# Editing a nanobody against a BrnT family toxin

The target was a BrnT family toxin from Hyphomicrobiales bacteria. The binding site spanned several strands, a stretch of helix and neighboring loops, mixing aromatic and charged side chains.

Target sequence: MQHKYTWDEPKRVSNIEKHGIDFQDAVEVFSDPDALSFRSSAEHNEDRYLTIGRCNGRVITVVFTWRDEAIRLISARAARKEERQRYGP

Starting binder, a nanobody of 119 residues: QVQLVESGGGLVQAGGSLRLSCTASGRISRILMMAWFRQAPGKEREFLATVTWNAGDTYYMDSVKGRFTISRDKGKNTVYLQMDSLKPEDTAVYYCTALVAGSGGDLYWGQGTQVTVSS

In silico complex, binder last:
Amino acid sequence: MQHKYTWDEPKRVSNIEKHGIDFQDAVEVFSDPDALSFRSSAEHNEDRYLTIGRCNGRVITVVFTWRDEAIRLISARAARKEERQRYGP
Amino acid sequence: QVQLVESGGGLVQAGGSLRLSCTASGRISRILMMAWFRQAPGKEREFLATVTWNAGDTYYMDSVKGRFTISRDKGKNTVYLQMDSLKPEDTAVYYCTALVAGSGGDLYWGQGTQVTVSS
């Protein structure tokens, strides 16, 4: 069965503890027709991207990469000020 | 219900060039990103390069950086892969993929186009 989204389960648990956001819910940003995607910082040696979009009524940022023919989630957090400004109201 | 169709593959001598195209059609609300992968016989599918749709940000794996260039034409819903200085190890089926928002965040794949580089 091909899942479009994957993640490391310990990372999912720690993301809930750290940011209050479950990866299972965070994928909702990819359904937001107003979502925007950007390349993340070039300081990492892997391709990393962020998508800014709505999840449960708030604007969040999901950081992900291309891995194993899927979108692999790395973190999900509240959008930063500059990211929210790019997204809009 | 998004379809991706790759084209531009073929047989080329080492050192030569090819330009691949991939056009998205169907019920497209918003393309977030497009990317190119390839799969050589007996190997796993390998990520090569990607472009973010609105910002045009690109990333390349080291194996193709400097030789391949990804670009997009937003008006045609098309991504390109310009492949220069081709080597026999670039021989593979090349696939495009698209992350499309607004339809459940679907990741779509094309059927692939064969690239064969002879020495």

None of these binders was made or tested; all structures and binding effects were predicted. Residues are numbered sequentially along each chain, without an antibody numbering scheme, and CDR1, CDR2 and CDR3 are the binder's variable loops. Each trial edited the best design so far, called the current lead, and was compared with it.

## 1. Arginine in place of Tyr59

Binder Tyr59, in CDR2, lay against target Arg39, Glu46, Asp47 and Tyr49 and hydrogen-bonded to the backbone of target Asn45. In the arginine variant, the binder's predicted hold on the target was far weaker. No reliable pose emerged. Losing the aromatic ring and bringing a positive charge near target Arg39 may both have hurt.

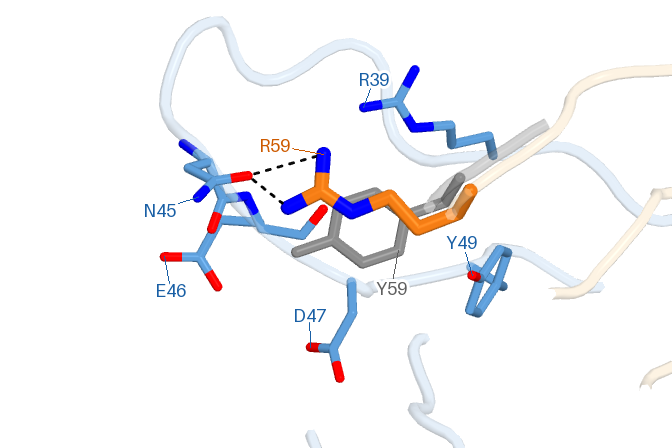
Arginine (orange) in place of binder Tyr59 (gray), with target Arg39, Asn45, Glu46, Asp47 and Tyr49 (blue). Throughout, dashed lines are the polar contacts of just the one model drawn; some don't hold up in repeat predictions, and the text doesn't count them.

## 2. Methionine in place of Ala101

In CDR3, binder Ala101 only grazed target Phe30 and Asp32. The methionine variant was predicted to be a worse binder than the current lead. Methionine reached target Ser31, Asp32 and Pro33, but binder Gly105, Asp106 and Leu107 lost contacts with target Tyr5, Lys4 and Ala70, respectively. Accommodating the long side chain probably displaced the rest of the loop.

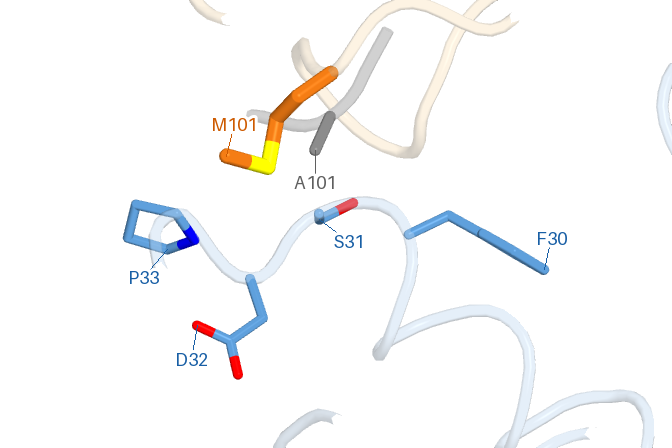
Methionine in place of binder Ala101, with target Phe30, Ser31, Asp32 and Pro33.

## 3. Glutamine in place of Thr52

Binder Thr52, in CDR2, rested on target Ser37 and Phe38. Modelling suggested that glutamine had little effect on recognition of the target, and the edit was not kept. Glutamine hydrogen-bonded to the backbone of target Phe38 and Arg39, while binder Arg30 and Asp57 lost bonds to target Pro33 and Arg39, respectively. Gains and losses apparently cancelled.

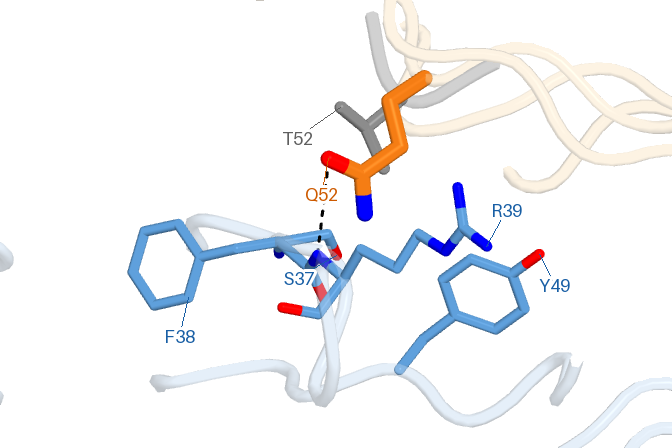
Glutamine in place of binder Thr52, with target Ser37, Phe38, Arg39 and Tyr49.

## 4. Aspartate in place of Leu99

Binder Leu99, in CDR3, nestled against target Phe30, Phe64 and Ile71. Taken alone, the aspartate edit was expected to leave binding far looser than the current lead's. The variant could not be placed with confidence. A carboxylate gives up favorable interactions with water when it enters such nonpolar surroundings, a likely reason for the loss.

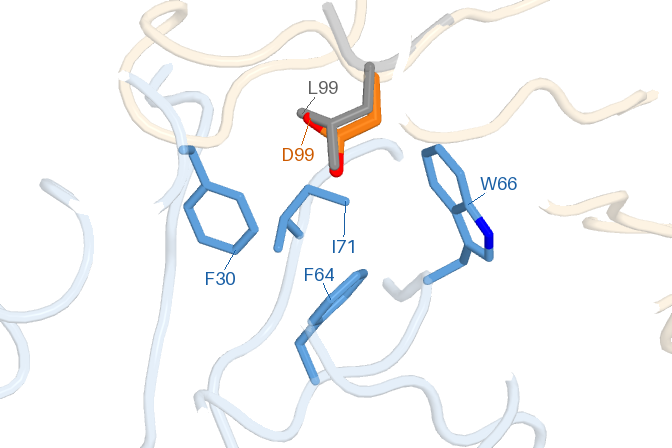
Aspartate in place of binder Leu99, laid onto the earlier pose, with target Phe30, Phe64, Trp66 and Ile71.

## 5. Leucine in place of Met33

Binder Met33, in CDR1, touched the aromatic cluster of target Tyr49, Phe64 and Trp66. In the leucine variant, the predicted hold was stronger, and this became the current lead.

Leucine stayed against target Phe64 and Trp66. Binder Thr50 gained a hydrogen bond to target Tyr49 and binder Phe37 reached target Glu69, although binder Thr50 and Leu99 gave up some packing. The shorter, less flexible leucine may have seated the binder better on the rings.

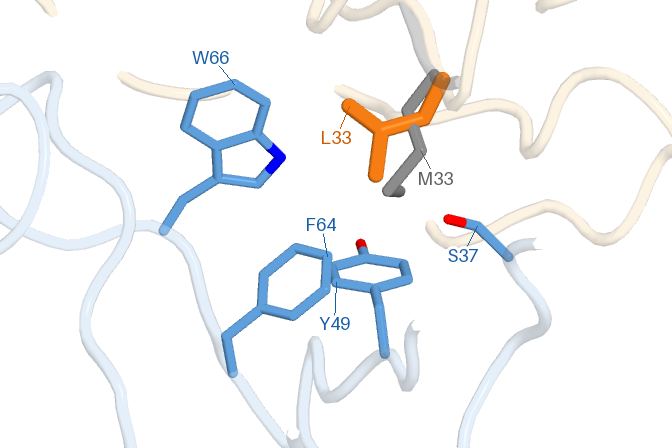
Leucine in place of binder Met33, with target Ser37, Tyr49, Phe64 and Trp66.

## 6. Lysine in place of Tyr59, threonine in place of Gly102

Binder Tyr59 still contacted target Arg39, Glu46, Asp47 and Tyr49, while binder Gly102, in CDR3, shared a backbone hydrogen bond with target Ser31. The double variant was computed to be a far worse binder than the current lead.

Lysine formed a salt bridge with target Asp47 but sat near the like charge of target Arg39, and threonine merely brushed target Ser31. The result resembled that for arginine at position 59, though either edit could have contributed.

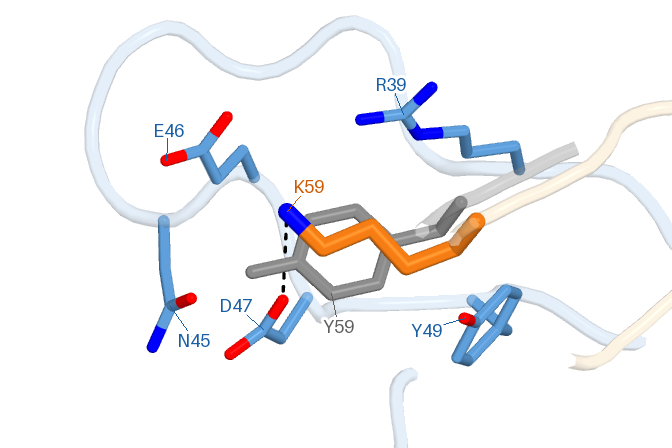
Lysine in place of binder Tyr59, with target Arg39, Asn45, Glu46, Asp47 and Tyr49.

## 7. Arginine in place of Leu32

Binder Leu32, in CDR1, sat against target Phe30 and Ala35. Modelling suggested that arginine greatly hindered recognition. It hydrogen-bonded to the backbone of target Asp32 but lost leucine's nonpolar contacts. New backbone bonds from CDR3 to target Ser31 did not compensate, suggesting that this spot suited a compact hydrophobic side chain.

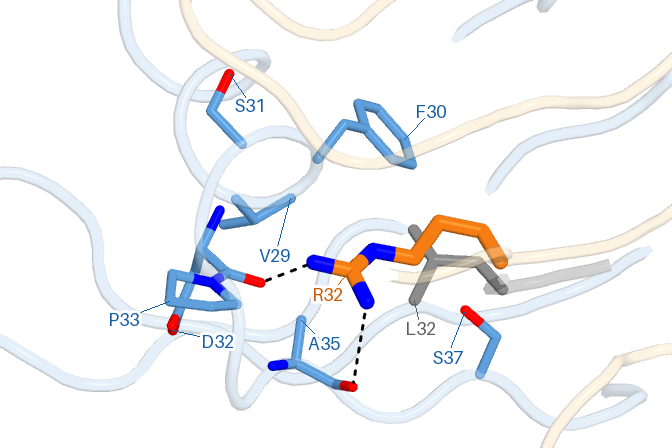
Arginine in place of binder Leu32, with target residues including Phe30, Asp32 and Ala35.

## 8. Glutamine in place of Gly105

The backbone of binder Gly105, in CDR3, hydrogen-bonded to target Lys4 and Tyr5. The glutamine variant might well bind as tightly as the current lead, according to the prediction, and was not kept. Only the bond to target Lys4 persisted. Because this position worked through its backbone, an added side chain may have mattered little.

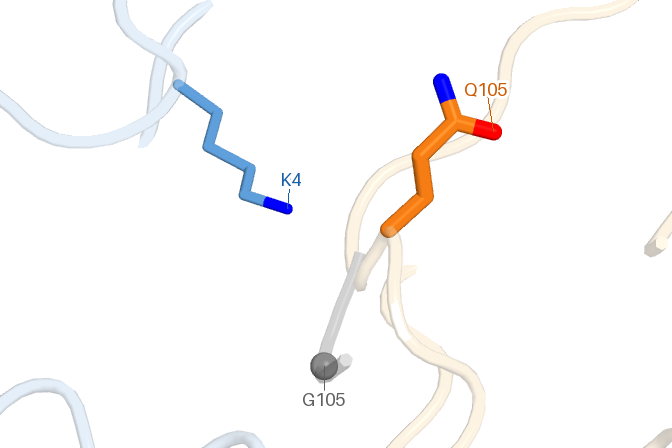
Glutamine in place of binder Gly105, with the old binder laid onto the new pose beside target Lys4.

## 9. Isoleucine in place of Thr58

Binder Thr58, in CDR2, hydrogen-bonded through its backbone to target Arg39. In the isoleucine variant, the computed hold was stronger, and it became the current lead. The backbone bond remained and nothing new appeared, so the contacts did not explain the gain.

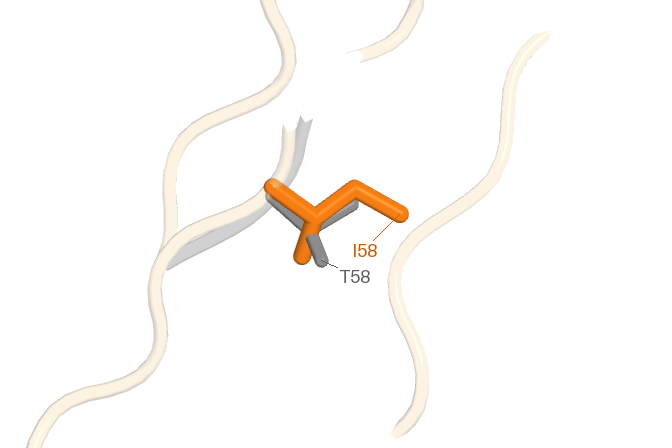
Isoleucine in place of binder Thr58, with no target residue near enough to be drawn.

## 10. Serine in place of Asn54, asparagine in place of Ala101

Binder Asn54, in CDR2, leaned on target Leu36, and binder Ala101 skimmed target Phe30, Asp32 and Pro33. The double variant was predicted to be a worse binder than the current lead.

The new asparagine touched target Ser31 and hydrogen-bonded to the backbone of target Ser31 and Asp32. Serine made only faint contact with target Leu36 through Phe38, and binder Tyr59 came away from target Tyr49. Lost packing may have outweighed the new bonds, but the edits' effects could not be separated.

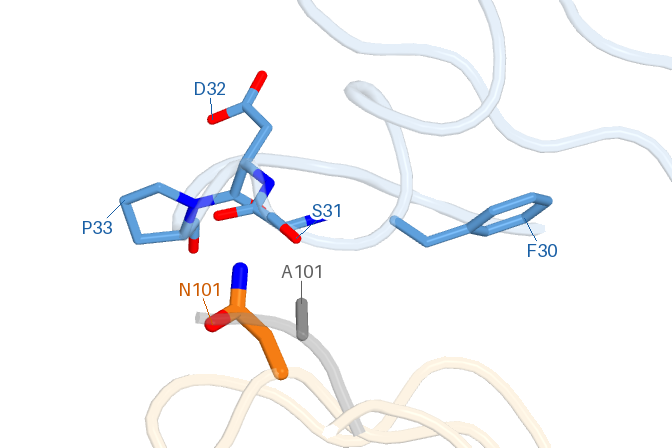
Asparagine in place of binder Ala101, with target Phe30, Ser31, Asp32 and Pro33.

## 11. Lysine in place of Arg30

Binder Arg30, in CDR1, lay along target Pro33 and Asp34 and hydrogen-bonded to that proline's backbone. Modelling suggested that lysine left recognition about the same, so arginine stayed. Lysine bonded to the backbone of target Ala35 instead. One long, positive hydrogen-bond donor could apparently stand in for another.

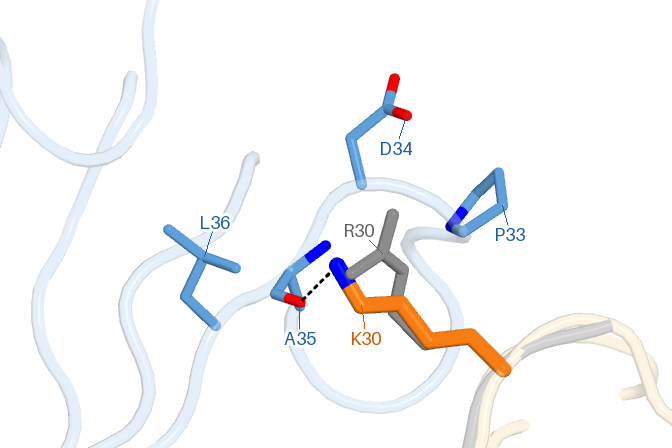
Lysine in place of binder Arg30, with target Pro33, Asp34, Ala35 and Leu36.

## 12. Tyrosine in place of Leu32

In the current lead, binder Leu32 still met target Phe30 and Ala35. On its own, tyrosine was expected to make binding far less tight. Yet it kept those contacts and added hydrogen bonds to the backbone of target Val29, Phe30 and Asp32, so the contacts offered no clear explanation. As with arginine here, binder Arg30 left target Asp34 and CDR3 formed new bonds, hinting that larger side chains shifted the fit.

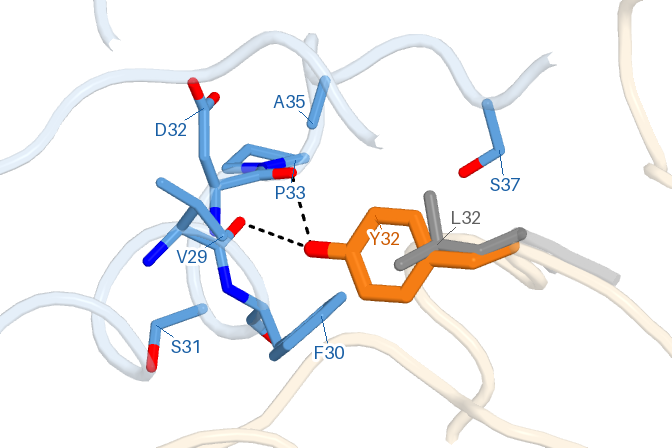
Tyrosine in place of binder Leu32, with target residues including Val29, Phe30, Asp32 and Ala35.

## 13. Phenylalanine in place of Thr50

Binder Thr50, in CDR2, touched target Tyr49 and hydrogen-bonded to both it and target Trp66. In the phenylalanine variant, the predicted hold was far weaker, and no dependable pose was found. Phenylalanine lacks the hydroxyl for those bonds, and its ring probably crowded the target's own rings.

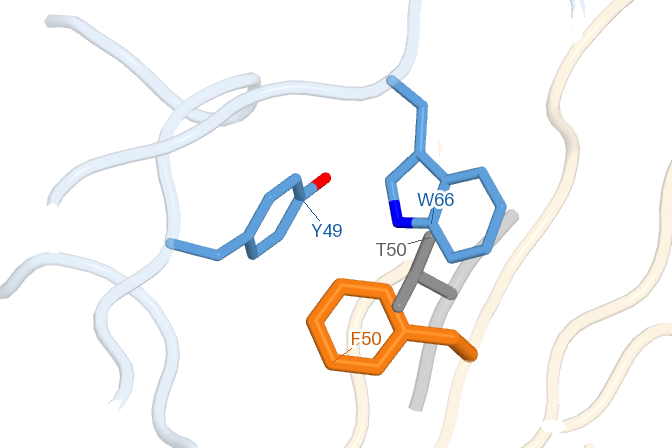
Phenylalanine in place of binder Thr50, with target Tyr49 and Trp66.

## 14. Threonine in place of Leu99

By this point, binder Leu99 rested on target Phe30. The threonine variant was computed to be a far worse binder than the current lead. Its position on the target was uncertain. Threonine is uncharged, so charge was unlikely to be the whole story with aspartate earlier: both edits removed much of leucine's hydrophobic surface.

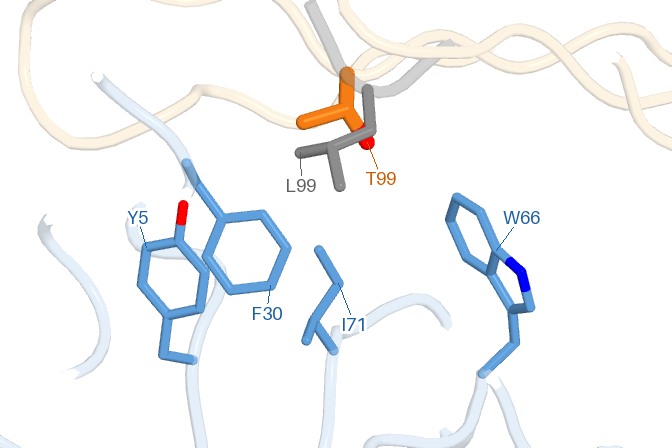
Threonine in place of binder Leu99, with target Tyr5, Phe30, Trp66 and Ile71.

## 15. Phenylalanine in place of Asn54

Binder Asn54 contacted target Leu36. Modelling suggested that phenylalanine made little difference to recognition, and it was not carried forward. The ring touched target Phe38 as well as Leu36, but perhaps remained too exposed for the extra contact to pay.

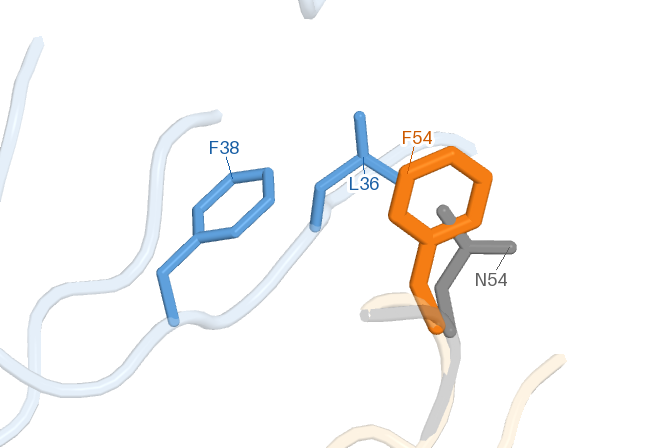
Phenylalanine in place of binder Asn54, with target Leu36 and Phe38.

## 16. Methionine in place of Leu33

Binder Leu33 sat on target Phe64 and Trp66, and this edit restored the starting residue. Taken alone, it was expected to give looser binding than the current lead. Methionine additionally reached target Ser37 and Tyr49, but binder Thr50 lost its hydrogen bond to that tyrosine, and binder Phe47 left target Asp47. This mirrored trial 5, supporting the idea that leucine helped its neighbors fit.

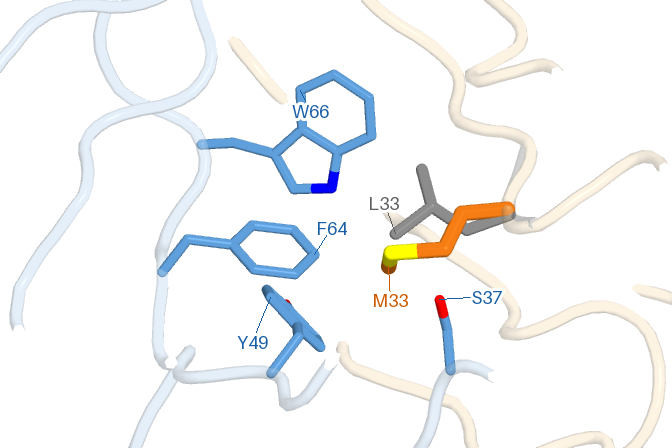
Methionine in place of binder Leu33, with target Ser37, Tyr49, Phe64 and Trp66.

## 17. Isoleucine in place of Ser29, asparagine in place of Ala101

Binder Ser29, in CDR1, had no consistent target contact, and binder Ala101 only grazed target Phe30, Asp32 and Pro33. In the double variant, the predicted hold was stronger, and it became the current lead.

Isoleucine settled on target Pro33, while asparagine touched target Ser31 and hydrogen-bonded to its backbone. Binder Leu33, Leu99 and Gly105 also gained contacts. Engaging this stretch from both loops may have helped, but neither edit was tried alone, and the same asparagine had accompanied a predicted loss in trial 10.

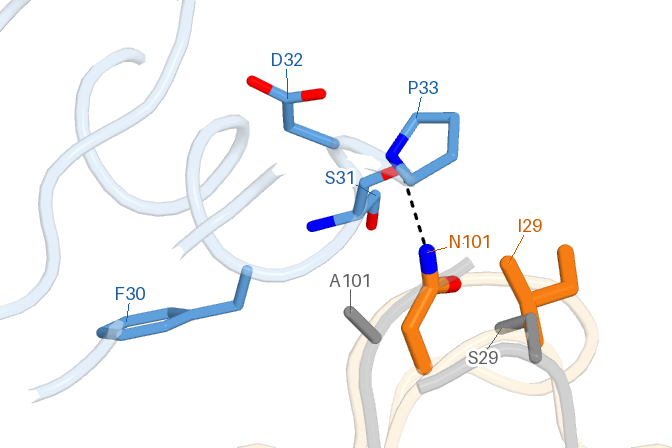
Isoleucine in place of binder Ser29 and asparagine in place of binder Ala101, with target Phe30, Ser31, Asp32 and Pro33.

## 18. Valine in place of Asp57

Binder Asp57, in CDR2, lay against target Arg39 and hydrogen-bonded to its backbone. The valine variant was predicted to be a far worse binder than the current lead, and it yielded no trustworthy pose. Valine's side chain cannot accept a hydrogen bond or complement a nearby positive charge, which probably cost CDR2 an anchor.

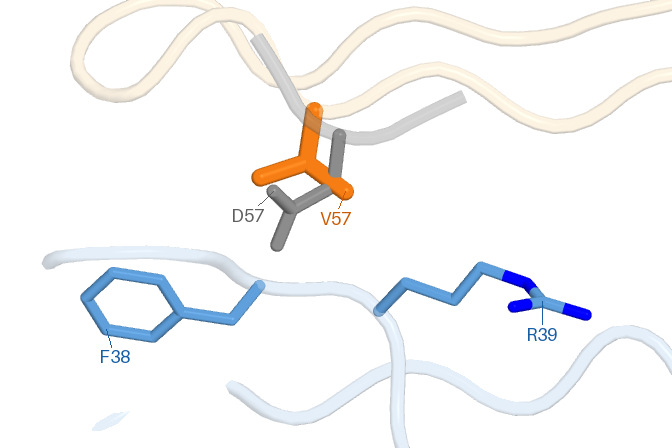
Valine in place of binder Asp57, with target Phe38 and Arg39.

## The final design

The best design came from trial 17. It carried isoleucine in place of Ser29, leucine in place of Met33, isoleucine in place of Thr58 and asparagine in place of Ala101. It was predicted to bind far better than the starting nanobody, with a confidently modelled interface.

Final sequence: QVQLVESGGGLVQAGGSLRLSCTASGRIIRILLMAWFRQAPGKEREFLATVTWNAGDIYYMDSVKGRFTISRDKGKNTVYLQMDSLKPEDTAVYYCTALVNGSGGDLYWGQGTQVTVSS

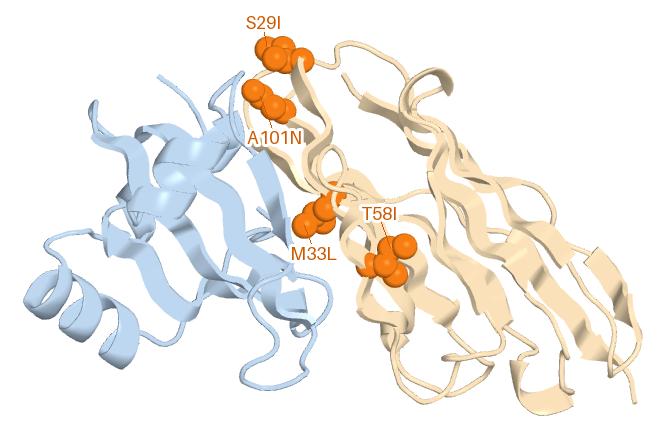
The final complex, with the target in pale blue, the binder in pale orange and the side chains that differ from the start as orange spheres.

## What this target wants from a binder

The predictions favored medium-sized hydrophobic side chains on the target's aromatic surface: binder Leu32 and Leu99 against target Phe30, and binder Leu33 against target Tyr49, Phe64 and Trp66. In CDR2, they favored the small hydroxyl-bearing Thr50 for bonding to target Tyr49 and Trp66, the acceptor Asp57 at the backbone of target Arg39, and the binder's aromatic Tyr59 alongside. Salt bridges from binder Arg45 to target Glu69 and from binder Asp106 to target Lys4 were present in the starting and final models but were never probed by an edit.

Binder Ile58 was favored for unclear reasons, and Ile29 and Asn101 as a pair. Binder positions 30, 52, 54 and 105 each tolerated a single edit without gain.

The predictions argued against polar side chains at binder position 99, larger ones at 32 and 50, positive ones at 59, valine at 57, and methionine at 33 or 101. Extra contacts at an edited residue were a poor guide on their own, since they often came with losses elsewhere in the interface.